# Tuning an antibody Fv against a Rhodotorula SCP2 domain

The starting design is an antibody Fv set against an SCP2 domain-containing protein from Rhodotorula. All structures and binding effects described here are computed, not measured.

Target sequence: MSIAVSEIPSTKLFDLIKEGLEGMSDKEKKDNIKKVNGIFEMNVKSGSNEATYTIDLKKEGKVYKGSAKPKADVTISLQDDVFQQLADGKINGQKAFMSGKLKVRGNIMLATKLDTVLKGAQKKANL

Starting design: VH: EVQLQQSGTVLARPGTSVKMSCKASGYTFTNYVMHWVKQRPGQGLEWIGSILVQYGLTNYKQKFKGKAKLTAVTSASTAYMEVNSLTNEDSAVYYCTRGGEDNIADYWGQGTLVTVSA VL: DIQMTQTTSSLSASLGDRVTIGCRASQDIKDELNWYQQKPDGAVRLLIYYASRLHSGVPSRFSGSGSGTHFSLTISNLEQEDIGTYFCHQIFGSTRTFGSGTKLEIK

Computed backbone of the complex, before any changes:
Amino acid sequence: MSIAVSEIPSTKLFDLIKEGLEGMSDKEKKDNIKKVNGIFEMNVKSGSNEATYTIDLKKEGKVYKGSAKPKADVTISLQDDVFQQLADGKINGQKAFMSGKLKVRGNIMLATKLDTVLKGAQKKANL
Amino acid sequence: EVQLQQSGTVLARPGTSVKMSCKASGYTFTNYVMHWVKQRPGQGLEWIGSILVQYGLTNYKQKFKGKAKLTAVTSASTAYMEVNSLTNEDSAVYYCTRGGEDNIADYWGQGTLVTVSA
Amino acid sequence: DIQMTQTTSSLSASLGDRVTIGCRASQDIKDELNWYQQKPDGAVRLLIYYASRLHSGVPSRFSGSGSGTHFSLTISNLEQEDIGTYFCHQIFGSTRTFGSGTKLEIK
């Protein structure tokens, strides 16, 4: 089932990440959890619309709509177009953070790797 | 304990450059941002720019682009700022400050006084 | 750039007083405002972050309030060590800006 919000087009990326993780073997999923070892809470905004999602690459290797349980290692707030630019490779996480396009609470260094997480999940979903 | 030790007072002539240092201790240097702040005598604080020290990636306030250059040597846990083409308006105390959680300036160096005079 | 205004540049108060220092932003910055203290010797420390959150090691007589465009820092039971200049600092924009500062003296 889609977890995207139509008013915020980039939230379809969470569907892709979810599909990518669900398509992984148990070994692949455990390897990704070991590599990333982080829970990202994502707040995506478009105008007056806002939606919250969690990417759990620490405990269960899953993506869901809503706030993190357990508590996120990093909370990232960003605009719809910035999230799409990260996924398209038009900007990397380090540049997005330094330019203020990522508003970050918690683990800053984890936030700067967001684009790498997105690319890994998208690649897996396209297989 | 987090400490930021800045280099000593600089007396400089107009048109020259100054490079000042900020040595960090008490934390993992590469996990944080370093901010630089200017304070002219009797005046307020002004953000110059920041460096994500692990990557050497910088962001500057527009008026300081080309004027200030931020670098870091991670093996020495030291950040640097170079200010070029010095004028009387560059006479100030310059602070380094750590970008901690949420990139908030949470610990400050003692400041480096730069005086520019003919 | 977002302008931060502290209309009171200097104030004097007595020991034990309650002091309030104001700060205004030129646009809505939500709660993304911090307060700093600069001692007479130049030492700077973080007091309050995100408008109202007390930084570790800061005495509880310091408190912050406000959101949007109007913010205040309150010092209850003023002590001699509270002498210094207080700056607000917005972290909402990509270019972070400080207020002009409010100098606090004990009369």

Numbering runs sequentially along each chain and follows no antibody scheme.

The heavy chain covers a largely nonpolar, helical surface. Heavy V33 and N103 meet target F97, while heavy L52, Q54, Y55, L57 and N59 in CDR-H2 spread around target Q94, M98 and M109. The light chain faces a basic strand, pairing light E32 with target K103 and light D31 with target R105, which also rests against light Y50.

Each mutant is built on, and compared with, the best design so far, called the template.

## Heavy S50N/I51G and light E32D

Heavy S50 and I51 only graze target M98, and light E32 forms a salt bridge with target K103. The mutant is predicted to engage the target far less tightly than the template, which stays. It has no reliable modelled placement, so contacts cannot explain the loss, though glycine might loosen the base of CDR-H2.

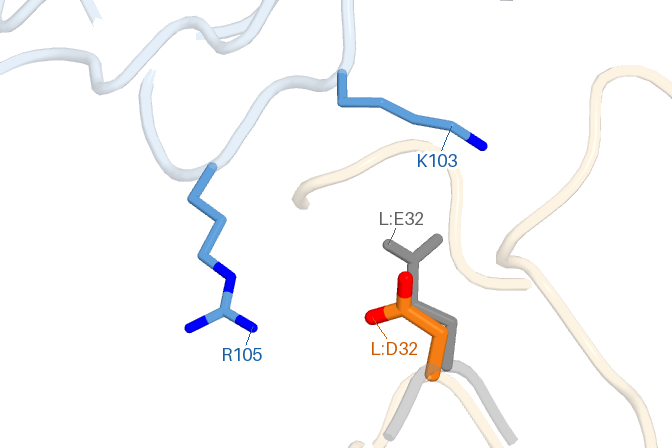
Light E32D laid onto the template's pose, with the old side chain gray, the new one orange, and target K103 and R105 blue. Only one of the repeated predictions is pictured each time, with dashes for its possible hydrogen bonds; only those that persist from model to model count as bonds in the text.

## Heavy L57V

Heavy L57 lies against target Q94, K95 and M98. Taken alone, this replacement may well tighten binding, according to the prediction, and the mutant becomes the template. Valine keeps the same neighbours, so the contacts offer no explanation; its shorter, stiffer side chain perhaps fits the helix more easily.

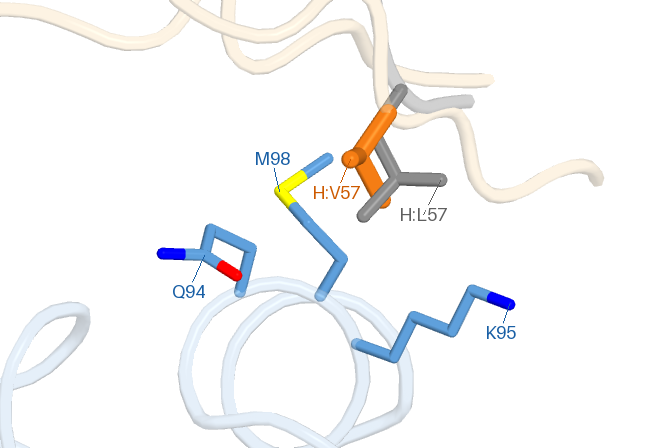
Heavy L57V beside target Q94, K95 and M98.

## Heavy G99S and light E32A/Y50D

Heavy G99 brushes target I108, light E32 now pairs with target K103 and R105, and light Y50 hydrogen-bonds to that arginine. The mutant is expected to bind less avidly than the template and is set aside. None of the new residues keeps a lasting contact, and light I91 loses its backbone bond to target K103. Releasing the basic strand is the likely cost.

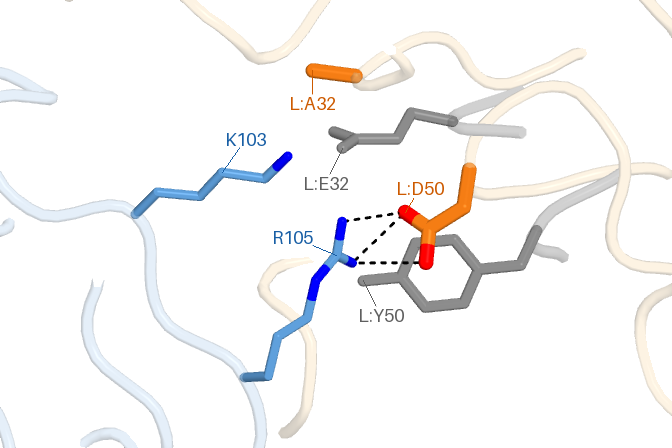
Light Y50D and E32A with target K103 and R105.

## Heavy I51L and light Y50W

Heavy I51 sits just within reach of target M98, while light Y50 leans on and hydrogen-bonds to target R105. There is reason to expect that these replacements make binding neither stronger nor weaker, so the template stands. Tryptophan loses the hydrogen bond but still lies against the arginine, suggesting that the ring matters more than the hydroxyl, although other contacts shift too.

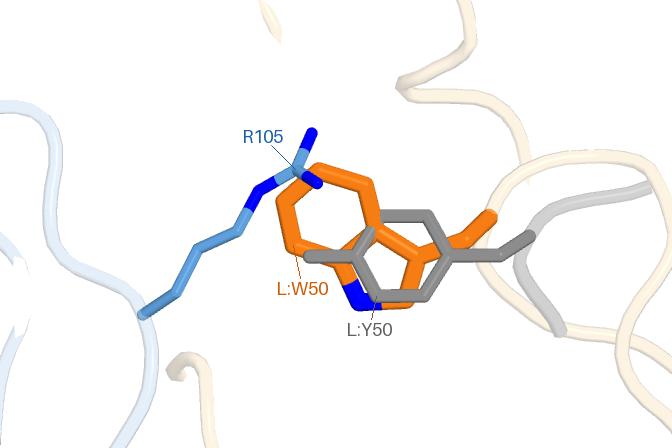
Light Y50W with target R105.

## Heavy Y55F/N59E

Heavy Y55 touches target Q94 and M109, and heavy N59 hydrogen-bonds to the backbone of target M98. According to the prediction, the mutant is no better or worse at holding the target, and it is not kept. Phenylalanine preserves the tyrosine's contacts. Glutamate gives up the hydrogen bond but touches target S99 as well as M98, which may compensate.

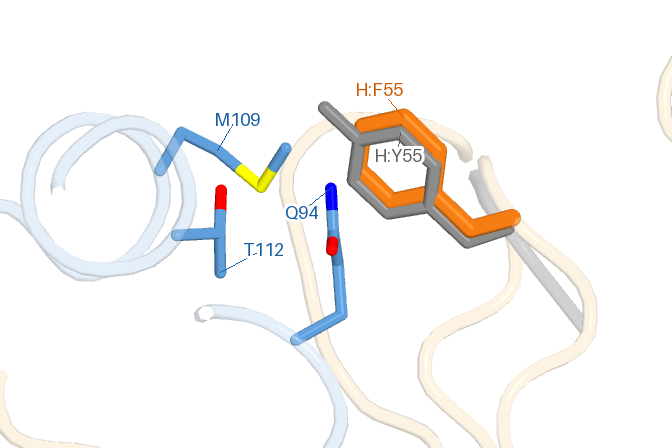
Heavy Y55F among target Q94, M109 and T112.

## Light K30D/R53K

Light K30 has no regular partner in the template, whereas light R53 sits near another positive charge, target R105. Basically, the pair pushes predicted binding upward, and both replacements enter the template. Neither new residue holds onto the target, but the close approach of like charges disappears. Reduced repulsion is a plausible reason, though neither replacement can be credited alone.

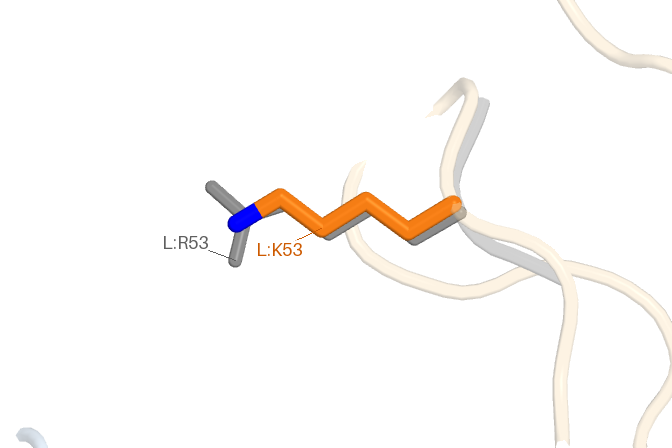
Light R53K, with no target residue near enough to draw.

## Heavy T58S/E101Y and light Y50A

Heavy T58 skims target M98, heavy E101 has no settled contact, and light Y50 supports target R105. The modelled mutant engages the target far less tightly than the template and is discarded. Heavy S58 still skims the methionine and heavy Y101 reaches target G106, but light A50 leaves the arginine. Losing the ring is a likely contributor.

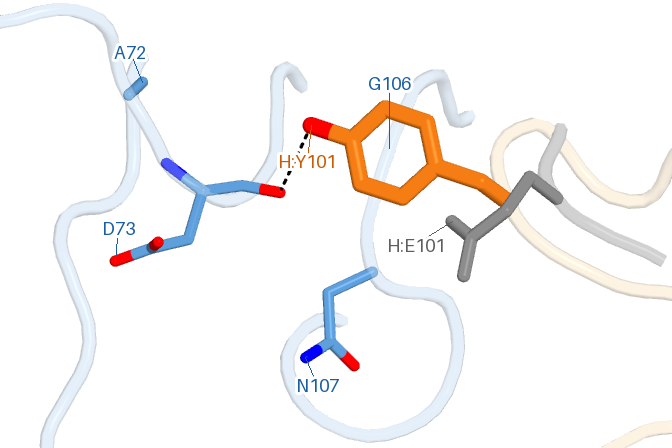
Heavy E101Y near target A72, D73, G106 and N107.

## Light Y50E

The ring of light Y50, in CDR-L2, lies along target R105. On its own, this replacement may well weaken binding, the prediction says, so tyrosine stays. Glutamate forms a salt bridge with the arginine, while heavy V57 slips off target Q94 and K95. An ion pair, which must compete with water, apparently cannot stand in for a broad aromatic surface here.

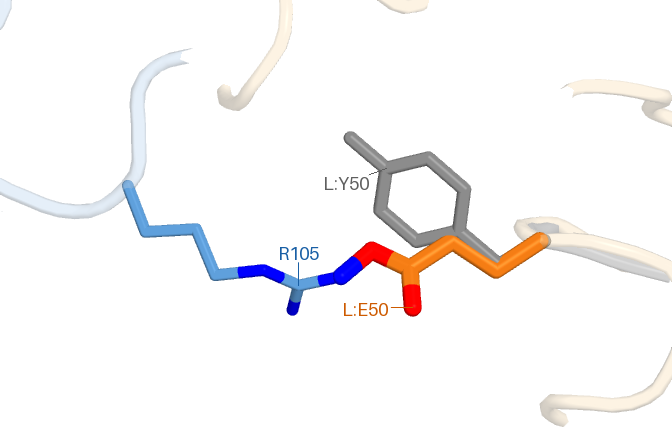
Light Y50E by target R105, with the old binder laid onto the new pose.

## Heavy S50N and light Y50K

Heavy S50 makes slight contact with target M98, and light Y50 flanks target R105. This mutant is expected to bind far less avidly, leaving the template unchanged. Heavy N50 sits closer against the methionine, but light K50 hardly reaches the arginine. Despite some new heavy-chain contacts, light D31 loses its salt bridge and heavy D102 its bond to target G106. A positive charge replacing the ring may unsettle this region.

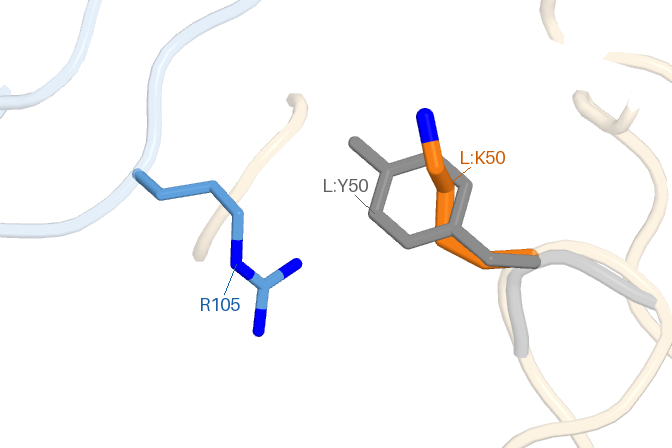
Light Y50K by target R105, with the old binder laid onto the new pose.

## Heavy N59L

Heavy N59 rests on target M98 and bonds to its backbone. There is reason to expect weaker binding with leucine, so asparagine remains. Leucine still touches the methionine but cannot make the hydrogen bond, and heavy V57 loses target Q94. Since glutamate also lacks that bond and is tolerated alongside heavy Y55F, polarity may matter more than the bond itself.

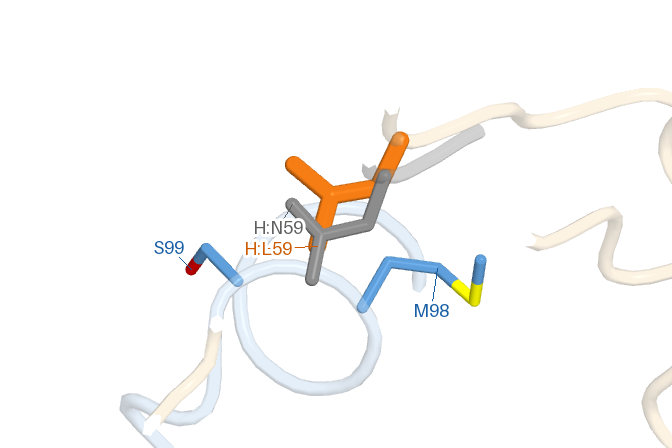
Heavy N59L with target M98 and S99.

## Heavy T30S/N31R and light E32D

Heavy T30 and N31 only brush target M109, while light E32 bridges target K103 and R105. The prediction has this mutant holding the target about as well as the template, which is retained. The new CDR-H1 residues stay peripheral, and aspartate keeps both salt bridges. Either acid seems to serve, pointing to heavy S50N/I51G as the likelier cause of the first mutant's loss.

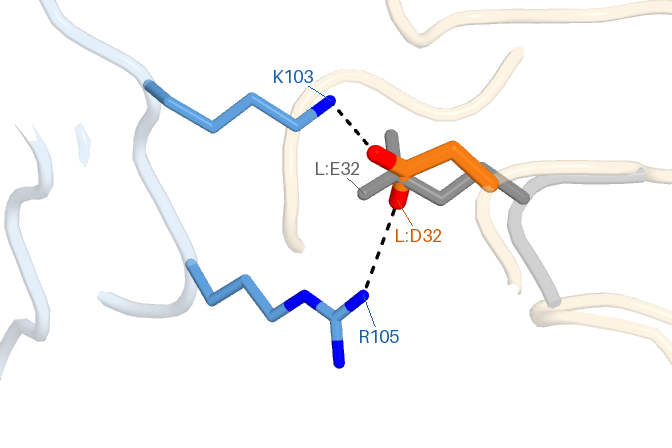
Light E32D with target K103 and R105.

## Heavy I51Q and light Y50V/F92M

Heavy I51 grazes target M98, light Y50 cushions target R105, and light F92 bonds through its backbone to target K103. Together, the replacements push computed binding downward and are dropped. Glutamine and methionine preserve their predecessors' contacts, but valine scarcely meets the arginine, and heavy N59 sits less closely against target M98. The missing ring at light 50 is again a suspect.

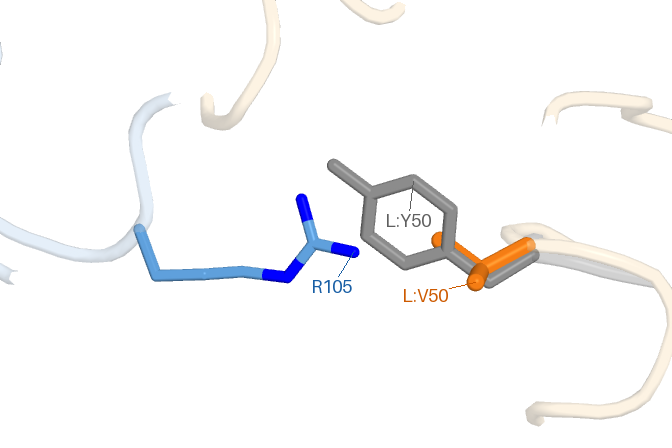
Light Y50V by target R105, with the old binder laid onto the new pose.

## Heavy N59Q and light Y50R/I91T

Heavy N59 bonds to the backbone of target M98, light Y50 adjoins target R105, and light I91 lightly touches target K103. The binder bearing these replacements is predicted to engage less tightly than the template, which stays. Glutamine loses the hydrogen bond, threonine changes little, and light R50 lies against target R105, positive against positive. That repulsion probably contributes.

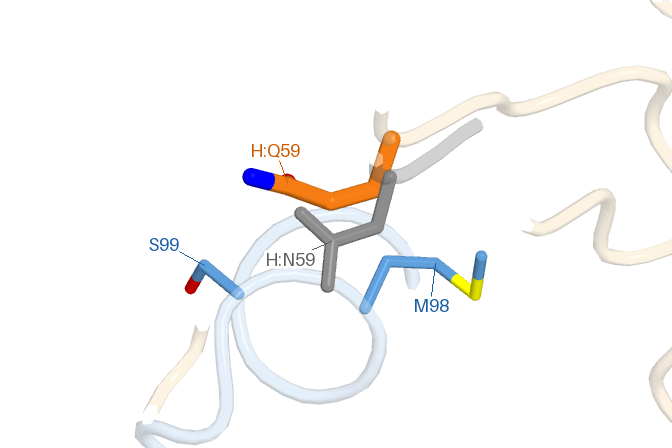
Heavy N59Q with target M98 and S99.

## Light S52D/G93S

Neither light S52 in CDR-L2 nor light G93 in CDR-L3 contacts the target consistently. By the prediction, this mutant may well bind more tightly, and it becomes the template. The new residues also lack regular partners, but light S94 gains a hydrogen bond to the backbone of target S99. Serine may steady CDR-L3, or aspartate may complement the basic strand from a distance; their effects are not separated.

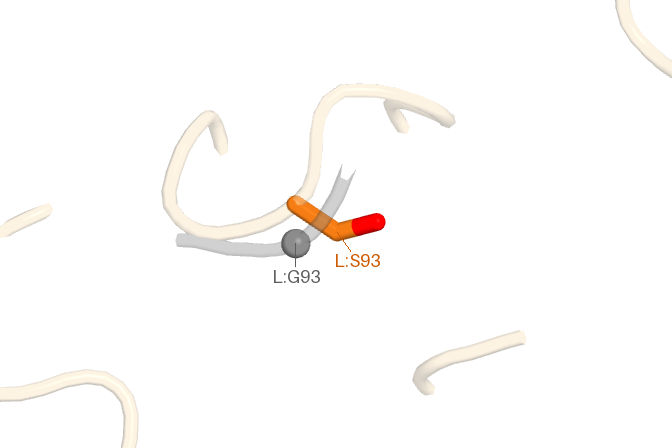
Light G93S, with no target residue near enough to draw.

## Heavy L52E and light E32Q

Heavy L52 nestles among target Q94, M98 and T112, and light E32 pairs with target K103. The mutant is expected to bind far less avidly than the template and is not adopted. No dependable bound arrangement emerges, leaving its contacts unknown. Burying a charge against a largely nonpolar patch and neutralizing a salt bridge could both be costly.

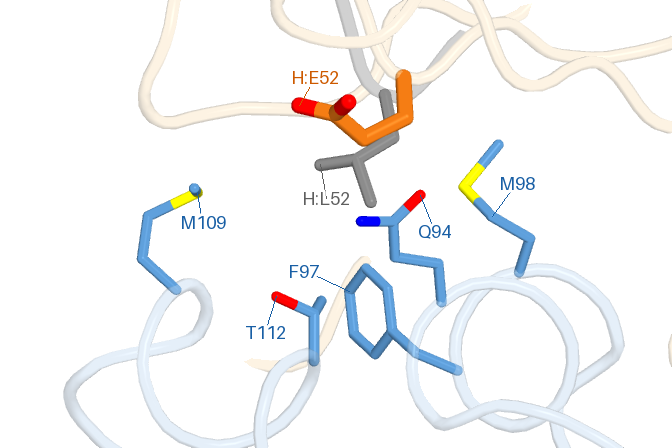
Heavy L52E with target Q94, F97, M98, M109 and T112.

## Heavy D102S and light D30S/S94F

Heavy D102 touches target R105 and bonds to the backbone of target G106. Light D30 has no regular partner, and light S94 bonds to target S99. There is reason to expect stronger binding from this mutant, which becomes the template. Heavy S102 keeps the old contacts and adds a backbone-to-backbone bond with target G106, while light S30 stays free. Light F94 trades the hydrogen bond for contact with target F97, M98 and G100. These gains plausibly outweigh contacts lost by heavy V33 and V57, though no replacement is tested alone.

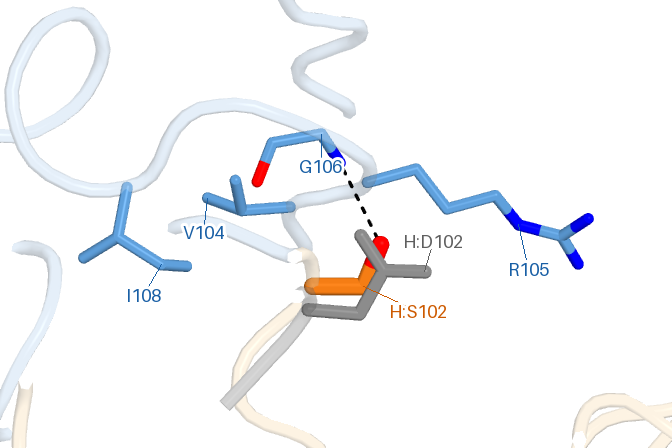
Heavy D102S with target V104, R105, G106 and I108.

## The resulting design

This last template is the best overall, with a confidently modelled interface and predicted binding far stronger than at the start. It carries heavy L57V/D102S and light K30S/S52D/R53K/G93S/S94F.

Final design: VH: EVQLQQSGTVLARPGTSVKMSCKASGYTFTNYVMHWVKQRPGQGLEWIGSILVQYGVTNYKQKFKGKAKLTAVTSASTAYMEVNSLTNEDSAVYYCTRGGESNIADYWGQGTLVTVSA VL: DIQMTQTTSSLSASLGDRVTIGCRASQDISDELNWYQQKPDGAVRLLIYYADKLHSGVPSRFSGSGSGTHFSLTISNLEQEDIGTYFCHQIFSFTRTFGSGTKLEIK

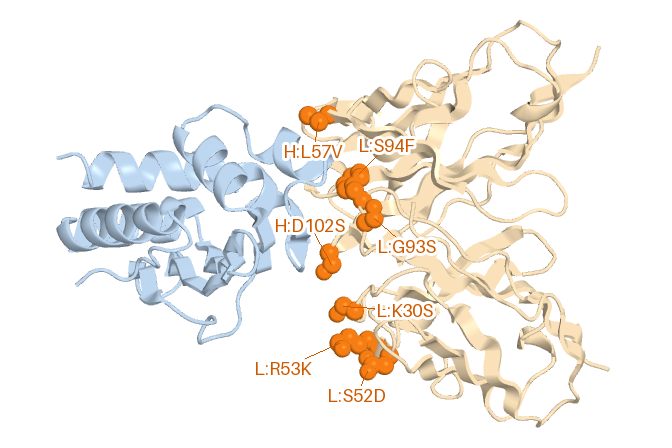
The final complex, with the target pale blue, the binder pale orange, and side chains that differ from the start as orange spheres.

## What this target wants from a binder

Over target F97, M98 and M109, the predictions favor nonpolar cover from heavy V33, L52 and V57, with aromatic rings at heavy 55 and light 94. Of the retained replacements, only heavy L57V shows its predicted benefit in isolation. Heavy 59, at the edge of this patch, appears to prefer a polar residue such as asparagine.

Along target K103 and R105, they favor acids at light 31 and 32 and an aromatic ring at light 50. Tyrosine serves there and tryptophan appears tolerated, whereas every mutant lacking the ring has weaker predicted binding, even with a new salt bridge. Backbone hydrogen bonds from light 92 to target K103 and from a small, polar heavy 102 to target G106 complete the hold.

The predictions argue against added positive charge near target R105 and against leucine at heavy 59. Less certainly, because these occur only in combinations, they also discourage a charge at heavy 52, a neutral residue at light 32, asparagine at heavy 50 and glycine at heavy 51.